Tuning a nanobody against an HPF/RaiA family protein

A tyrosine on a β-strand sits at the heart of this binding site, with a helix running nearby. The target is an HPF/RaiA family ribosome-associated protein from Flavobacteriaceae, and the binder is a nanobody. Everything said here about binding, structures and outcomes alike, comes from computation and not from measurement.

Target sequence: MTVDINCAEASCNGNLYEYVIKQLLKLEARYNWLKGSKVLFKDLGEAEGKNKICEIELDIPGSGIYVSAKNSDFKLAAKEAIKILDTGLRKRKDTLYAWHSPGLPESFGGFFIENCQF

Starting nanobody: QVQLVESGGGLVQAGGSLTLSCVASGRTSSLTAMGWFRQAPGKEREFVAAIALFRDVTNYADSVKGRFTISRDDAKNTVYLQMNSLKPEETAVYYCAASRIIAGGASPSDWDYWGQGTQVTVSS

Folding the sequences together gives this model.
Amino acid sequence: MTVDINCAEASCNGNLYEYVIKQLLKLEARYNWLKGSKVLFKDLGEAEGKNKICEIELDIPGSGIYVSAKNSDFKLAAKEAIKILDTGLRKRKDTLYAWHSPGLPESFGGFFIENCQF
Amino acid sequence: QVQLVESGGGLVQAGGSLTLSCVASGRTSSLTAMGWFRQAPGKEREFVAAIALFRDVTNYADSVKGRFTISRDDAKNTVYLQMNSLKPEETAVYYCAASRIIAGGASPSDWDYWGQGTQVTVSS
Repeated sequence: MTVDINCAEASCNGNLYEYVIKQLLKLEARYNWLKGSKVLFKDLGEAEGKNKICEIELDIPGSGIYVSAKNSDFKLAAKEAIKILDTGLRKRKDTLYAWHSPGLPESFGGFFIENCQF
Repeated sequence: QVQLVESGGGLVQAGGSLTLSCVASGRTSSLTAMGWFRQAPGKEREFVAAIALFRDVTNYADSVKGRFTISRDDAKNTVYLQMNSLKPEETAVYYCAASRIIAGGASPSDWDYWGQGTQVTVSS
């Protein structure tokens, strides 16, 4: 699985980067049809409380999956986002199993939310 | 755990405008999208519009594109639906919905939380 982590608007440290990579590789081990992920960290600035955002978009067969979560700290935001993704991936696994034929899956979307259907 | 409260419904003449609001409260930190559905008497609940939180990414039902605008206020955990050029067939109960994840189409089953609804009536 390709992993793309963007911290352009926020400070990321090696511990955060390593945590996210490790957690996404654990998801890939459980869901072997994951093709790639884009992770974006945002800082909303001087808002009180939870102002750190983790956004994750997964490239999977069918429509992509996108989640955002906010918390007081980027690692907590990432942890929550990944937990929600695991729930969504379990639901998608059931759907993909029912409809997939043997062979190479086709990509149904890109790495951006605008390719997901609401 | 998440509560959604709609407001702004009412009676309006055809061609008129109305703005709906939806306030989210409770455990809102993990909400990823909010949106609007509507249900006319005797019909199924249908998708109107949705917005991803913390991004300006939106989706609209074809029947409302160019007339309706969804927007958000992150500080207030509120989304708005500006409805212009309203038609009598848009008379319905309008429901706010929210989801922790964007993972599919505009089916009602893809949304985790729902409001009580607000009536919009468009007179001829």

Residues are numbered sequentially along each chain, not by an antibody scheme. The tyrosine is target Y66, and the nanobody approaches it and its surroundings with all three binding loops, CDR1, CDR2 and CDR3. Each mutant is built on, and compared with, the best design so far, called the working design. All swaps are in the binder.

Mutant 1 pairs N59W with I102E. N59, in CDR2, has no steady contact, while I102, in CDR3, rests against target Y66 and shares a backbone hydrogen bond with it. If you make both swaps, predicted binding drops sharply, and no reliable complex emerges. Glutamate is probably a poor partner for an aromatic face, but the tryptophan could also be responsible.

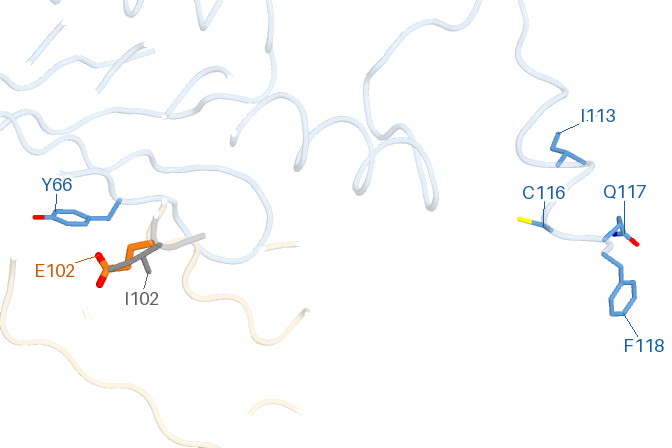
I102E near target Y66 and I113, with the old side chain gray, the new one orange and target residues blue. Throughout, dashed lines are the polar contacts of just the one model drawn; the text goes by what most predictions agree on, which may be fewer bonds.

Mutant 2 combines S30N and R100M. In CDR1, S30 touches and hydrogen-bonds to target E80. In CDR3, R100 lies against target I84, near the like charge of target K91. With these swaps, the binder is expected to bind far less tightly, and its position becomes uncertain. Removing a possible repulsion is evidently not enough, though the two effects cannot be separated.

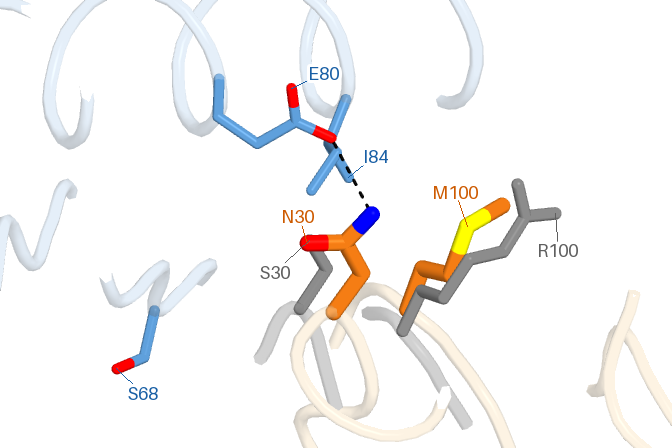
S30N and R100M with target S68, E80 and I84.

Mutant 3 joins T32V to R100M. T32, in CDR1, sits against target Y66 and V67 and hydrogen-bonds to the backbone of target S68, while R100 leans on the target helix. Carrying both, the binder is predicted to attach much less firmly, with no dependable pose. Valine has threonine's shape but lacks its hydroxyl, so a lost hydrogen bond may contribute.

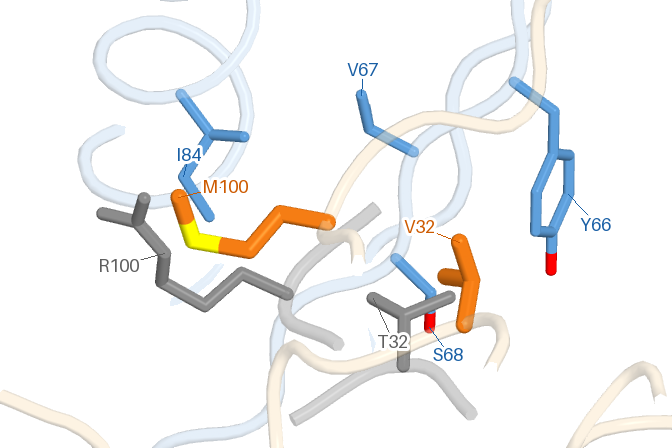
T32V and R100M with target Y66, V67, S68 and I84.

Mutant 4 again puts T32V against the target strand, now with V57A at a CDR2 position that has no lasting contact. Its predicted classification is strongly affinity-reducing, and the binder finds no clear placement. T32V is the likelier cause because it alters a contact, but V57 might support its own loop.

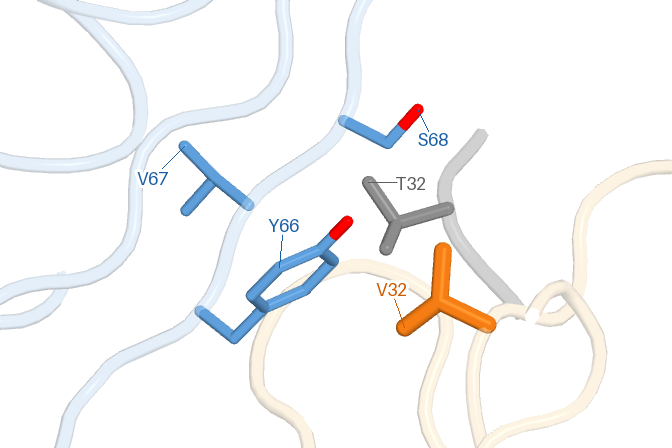
T32V with target Y66, V67 and S68.

Mutant 5 is T32P alone, replacing the threonine that bonds to the backbone of target S68. If you make this swap, modelled binding falls steeply and the docking becomes unreliable. Proline lacks the hydroxyl and also constrains the backbone, either of which could unseat CDR1.

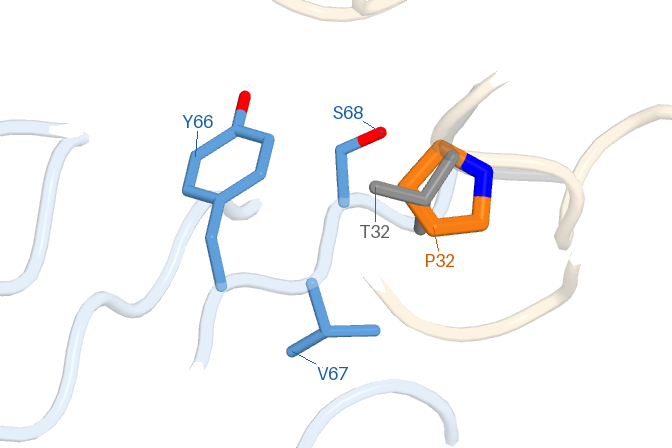
T32P laid onto the working design's pose, with target Y66, V67 and S68.

Mutant 6 is R55Q, in CDR2. Binder R55 forms a salt bridge with target E55 and lies on target Y66, close to the positive charge of target K42. With R55Q, the binder is expected to bind far more weakly, without a well-defined complex. Neutral glutamine cannot form the salt bridge, which seems to matter more than any repulsion it relieves.

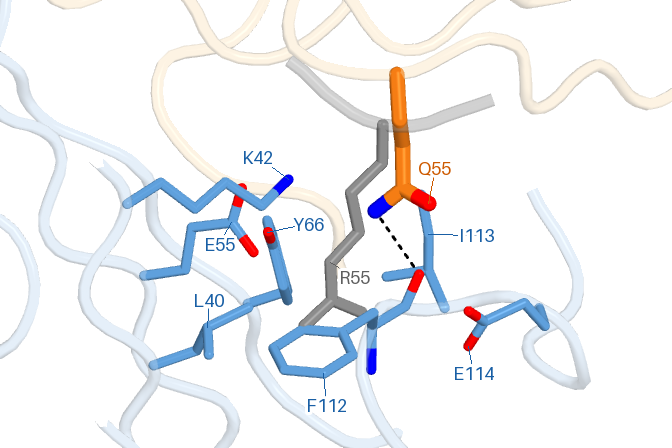
R55Q with target K42, E55 and Y66.

Mutant 7 is S30N alone, at the serine that hydrogen-bonds to target E80. Carrying it, the binder is predicted to attach much less firmly, and no convincing pose appears. Asparagine can also donate a hydrogen bond, so the contacts offer no clear explanation for the loss in this background.

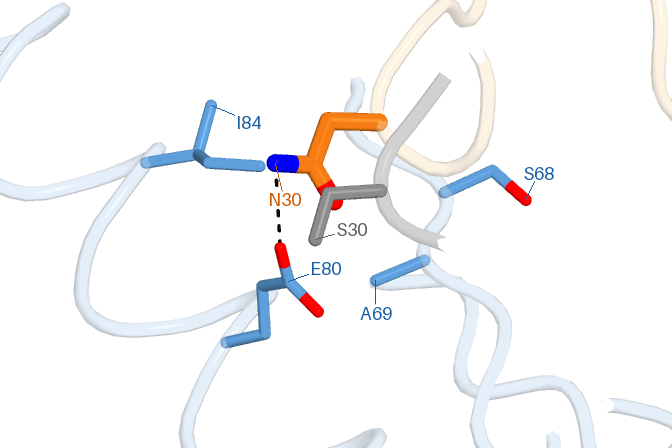
S30N with target S68, A69, E80 and I84.

Mutant 8 is I102P, where the binder's backbone pairs with that of target Y66. The prediction classes it as strongly affinity-reducing, with the binding position unresolved. Proline has no backbone NH and fits poorly into paired strands, so it probably disrupts this attachment.

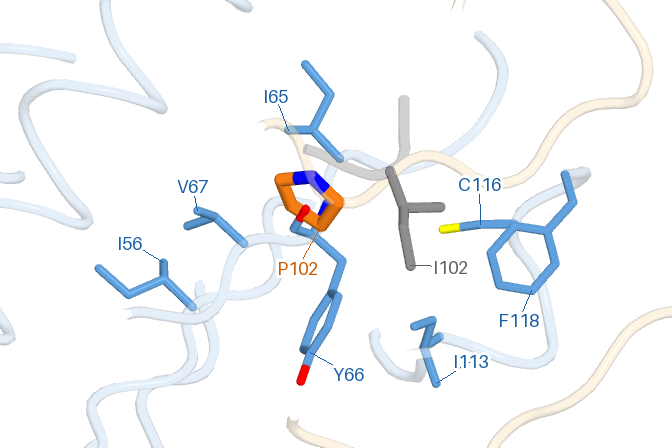
I102P laid onto the working design's pose, with target I65, Y66 and V67.

Mutant 9 is N59Y, at a CDR2 position with no regular target contact. If you make it, predicted binding goes down greatly and no trustworthy complex forms. No lost contact accounts for this. A large ring may simply be hard to accommodate here, which would also fit the tryptophan in mutant 1.

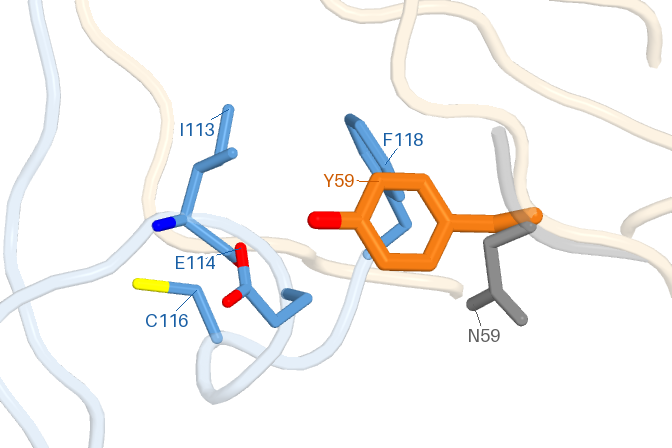
N59Y laid onto the working design's pose, with target I113, E114, C116 and F118.

Mutant 10 combines S30N and R55Q, changing the partners of target E80 and target E55 together. With both, the binder is expected to bind far less tightly, again without a settled pose. Each swap gives a similar result alone, and neither compensates for the other.

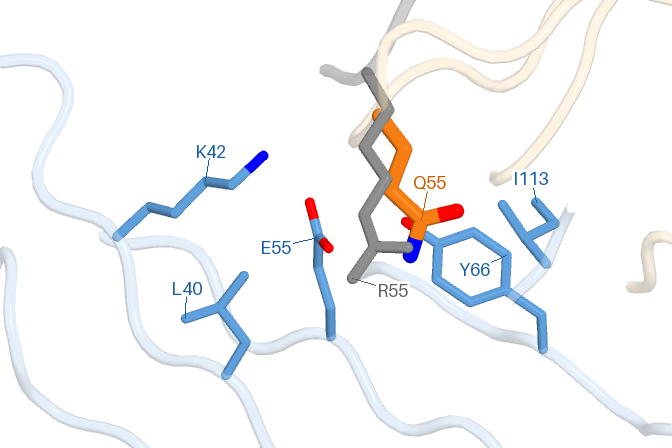
R55Q laid onto the working design's pose, with target K42, E55 and Y66.

Mutant 11 is F54R, in CDR2. F54 nestles against target L44, I53 and K70, and its backbone hydrogen-bonds to target K42. Carrying F54R, the binder is predicted to attach much more firmly, and this becomes the working design. R54 keeps the backbone bond and lies against target S68, despite the like charge of target K70 nearby. Binder R55 is no longer close to target K42 and gains packing and a salt bridge with target E57, while binder I101 trades target L85 for V67. The benefit probably comes from this wider resettling, helped by extra positive charge near the strand's glutamates.

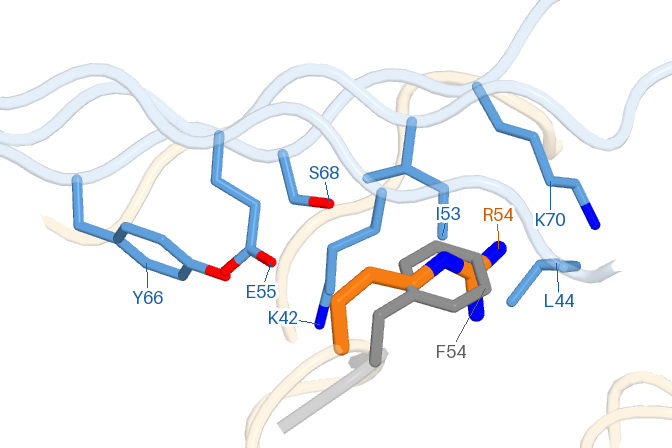
F54R with target K42, L44, I53, E55, S68 and K70.

Mutant 12 returns to R55Q, now that binder R55 bridges both target E55 and E57 and rests on target Y66. Its computed classification is strongly affinity-reducing, and the complex loses its definition. The neighboring R54 apparently cannot stand in for the missing charge.

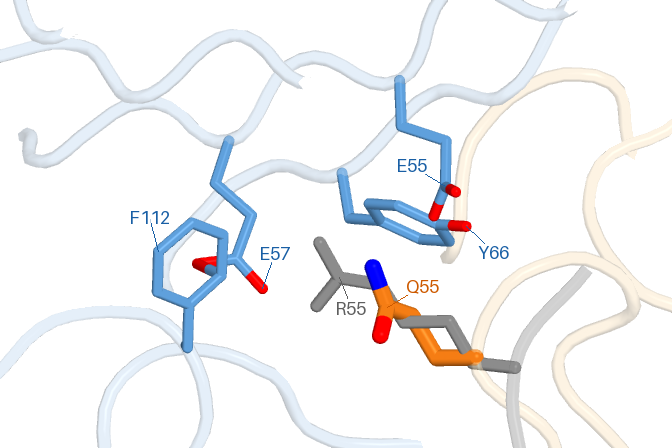
R55Q laid onto the working design's pose, with target E55, E57 and Y66.

Mutant 13 pairs S30N with I101M. S30 bonds to target E80, and I101, in CDR3, fits against target I65, V67 and I84. If you make both swaps, predicted binding goes up, and the pair joins F54R in the working design. N30 keeps the bond to target E80 and reaches target I84. M101 touches target I65, I84 and G88, giving up V67, and binder R55 stops packing against target E57. Flexible methionine may suit the space beside a helical glycine, but neither swap can take sole credit. The contrast with mutant 7 suggests that the effect of N30 depends on the surrounding sequence.

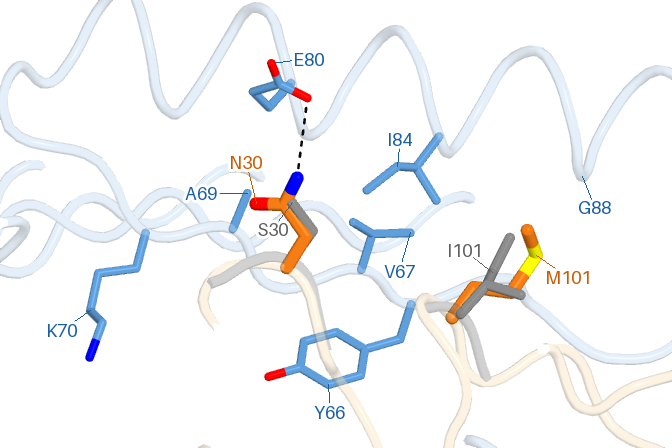
I101M and S30N with target V67, E80, I84 and G88.

Mutant 14 combines N59G and A103S. N59 still has no steady partner, and the backbone of A103, in CDR3, hydrogen-bonds to target R92. With these swaps, the binder is expected to bind about as tightly, so the working design is unchanged. G59 makes no lasting contact, S103 only grazes target S63, G64, I65 and R92, and binder N30 gains packing against target E80. Small residues seem to be tolerated at both positions.

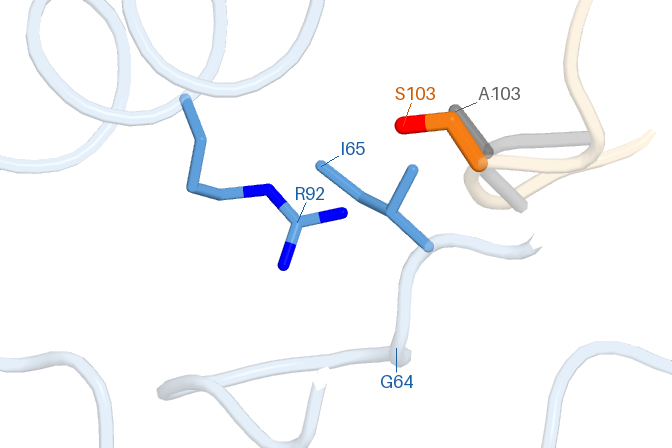
A103S with target G64, I65 and R92.

Mutant 15 is G104L, at a CDR3 glycine that just brushes target S63 and G64. Carrying it, the binder is predicted to attach far less firmly, with no credible pose. Leucine may crowd the target loop, or CDR3 may need a backbone shape that glycine adopts more easily.

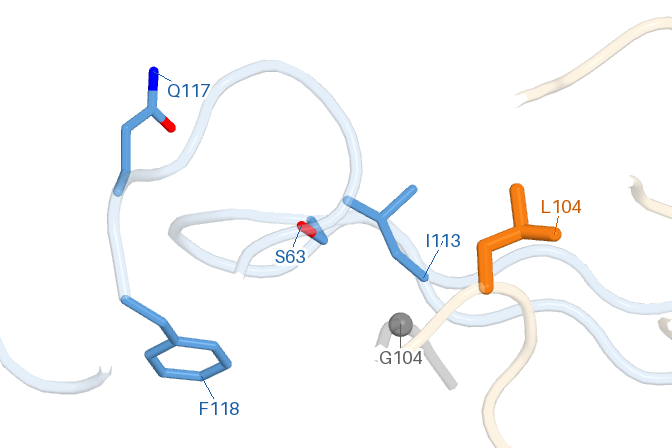
G104L with target S63, I113, Q117 and F118.

Mutant 16 pairs N30Y with S109A. N30 bonds to target E80 and touches target I84, while the backbone of S109, in CDR3, bonds to target K91. The predicted classification is affinity-reducing, and the pair is not kept. Y30 lies against target E80 and I84 without the hydrogen bond, and A109 makes only glancing contact with target K91. Either lost bond could explain the decline.

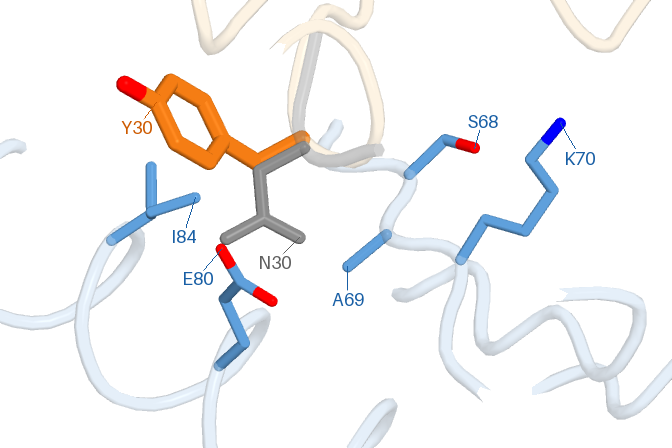
N30Y with target K70, E80 and I84.

Mutant 17 combines R55W and S109G, at the residues that form the salt bridge to target E55 and the backbone bond to target K91. If you make both, modelled binding falls heavily and the binder has no reliable placement. Tryptophan cannot supply the charge, which fits the R55Q results, although glycine may also loosen CDR3.

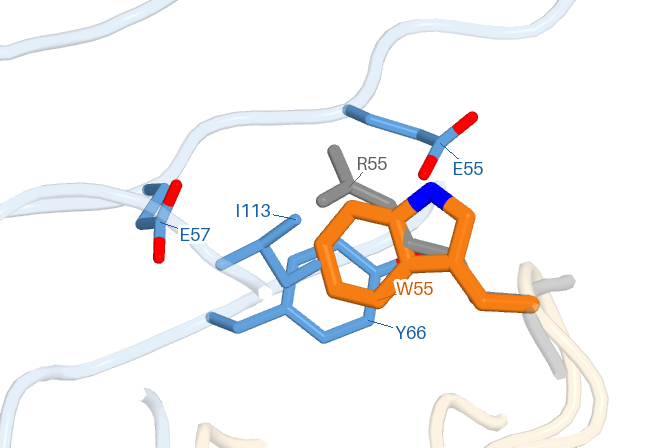
R55W laid onto the working design's pose, with target E55, E57 and Y66.

Mutant 18 joins T32R to V57T. T32 still sits against target Y66 and V67 and bonds to target S68, while binder V57 has no steady contact. With both swaps, the binder is expected to bind much less tightly, and its pose is uncertain. Arginine is probably too large for the threonine's place, though V57T may contribute.

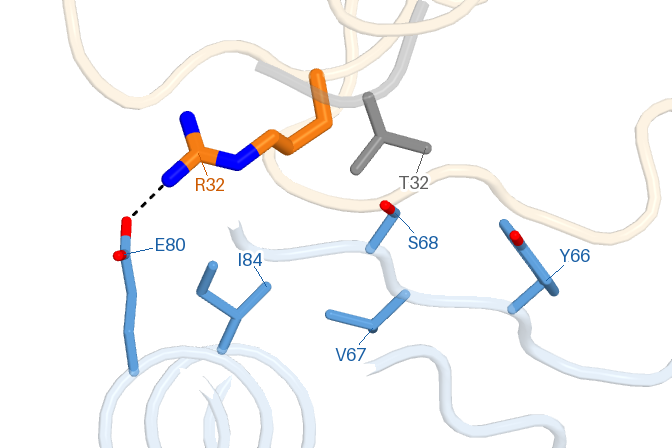
T32R with target Y66, V67, S68, E80 and I84.

The best design overall is mutant 13, carrying S30N, F54R and I101M. It is predicted to bind far better than the starting nanobody, through a confidently modelled interface.

Final nanobody: QVQLVESGGGLVQAGGSLTLSCVASGRTSNLTAMGWFRQAPGKEREFVAAIALRRDVTNYADSVKGRFTISRDDAKNTVYLQMNSLKPEETAVYYCAASRMIAGGASPSDWDYWGQGTQVTVSS

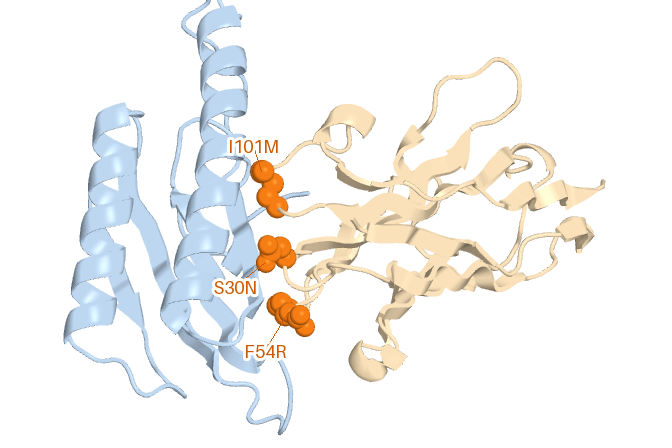
The final complex, with the target pale blue, the binder pale orange and the side chains that differ from the start as orange spheres.

Along the target's strands, the predictions favor a binder that surrounds Y66 and pairs with the exposed backbone. Binder I102 supplies a hydrophobic side chain and a backbone bond, T32 a compact hydroxyl-bearing side chain beside target S68, and S29 a backbone bond to target K70. Binder R55 provides the positive charge for target E55, and arginine is preferred to phenylalanine at binder position 54.

Along the target's helix, they favor a modest hydrogen-bond donor for E80 and nonpolar contact around I84 and G88, supplied together by binder N30 and M101, with R100 also resting on target I84. Target K91 and R92 bond to the backbone of binder S109 and A103, respectively, and binder D110 adds a salt bridge to target K91.

The predictions argue against removing the charge at binder position 55, placing proline at 32 or 102, and adding bulk at 59 or 104, even though those last two positions make little or no contact with the target.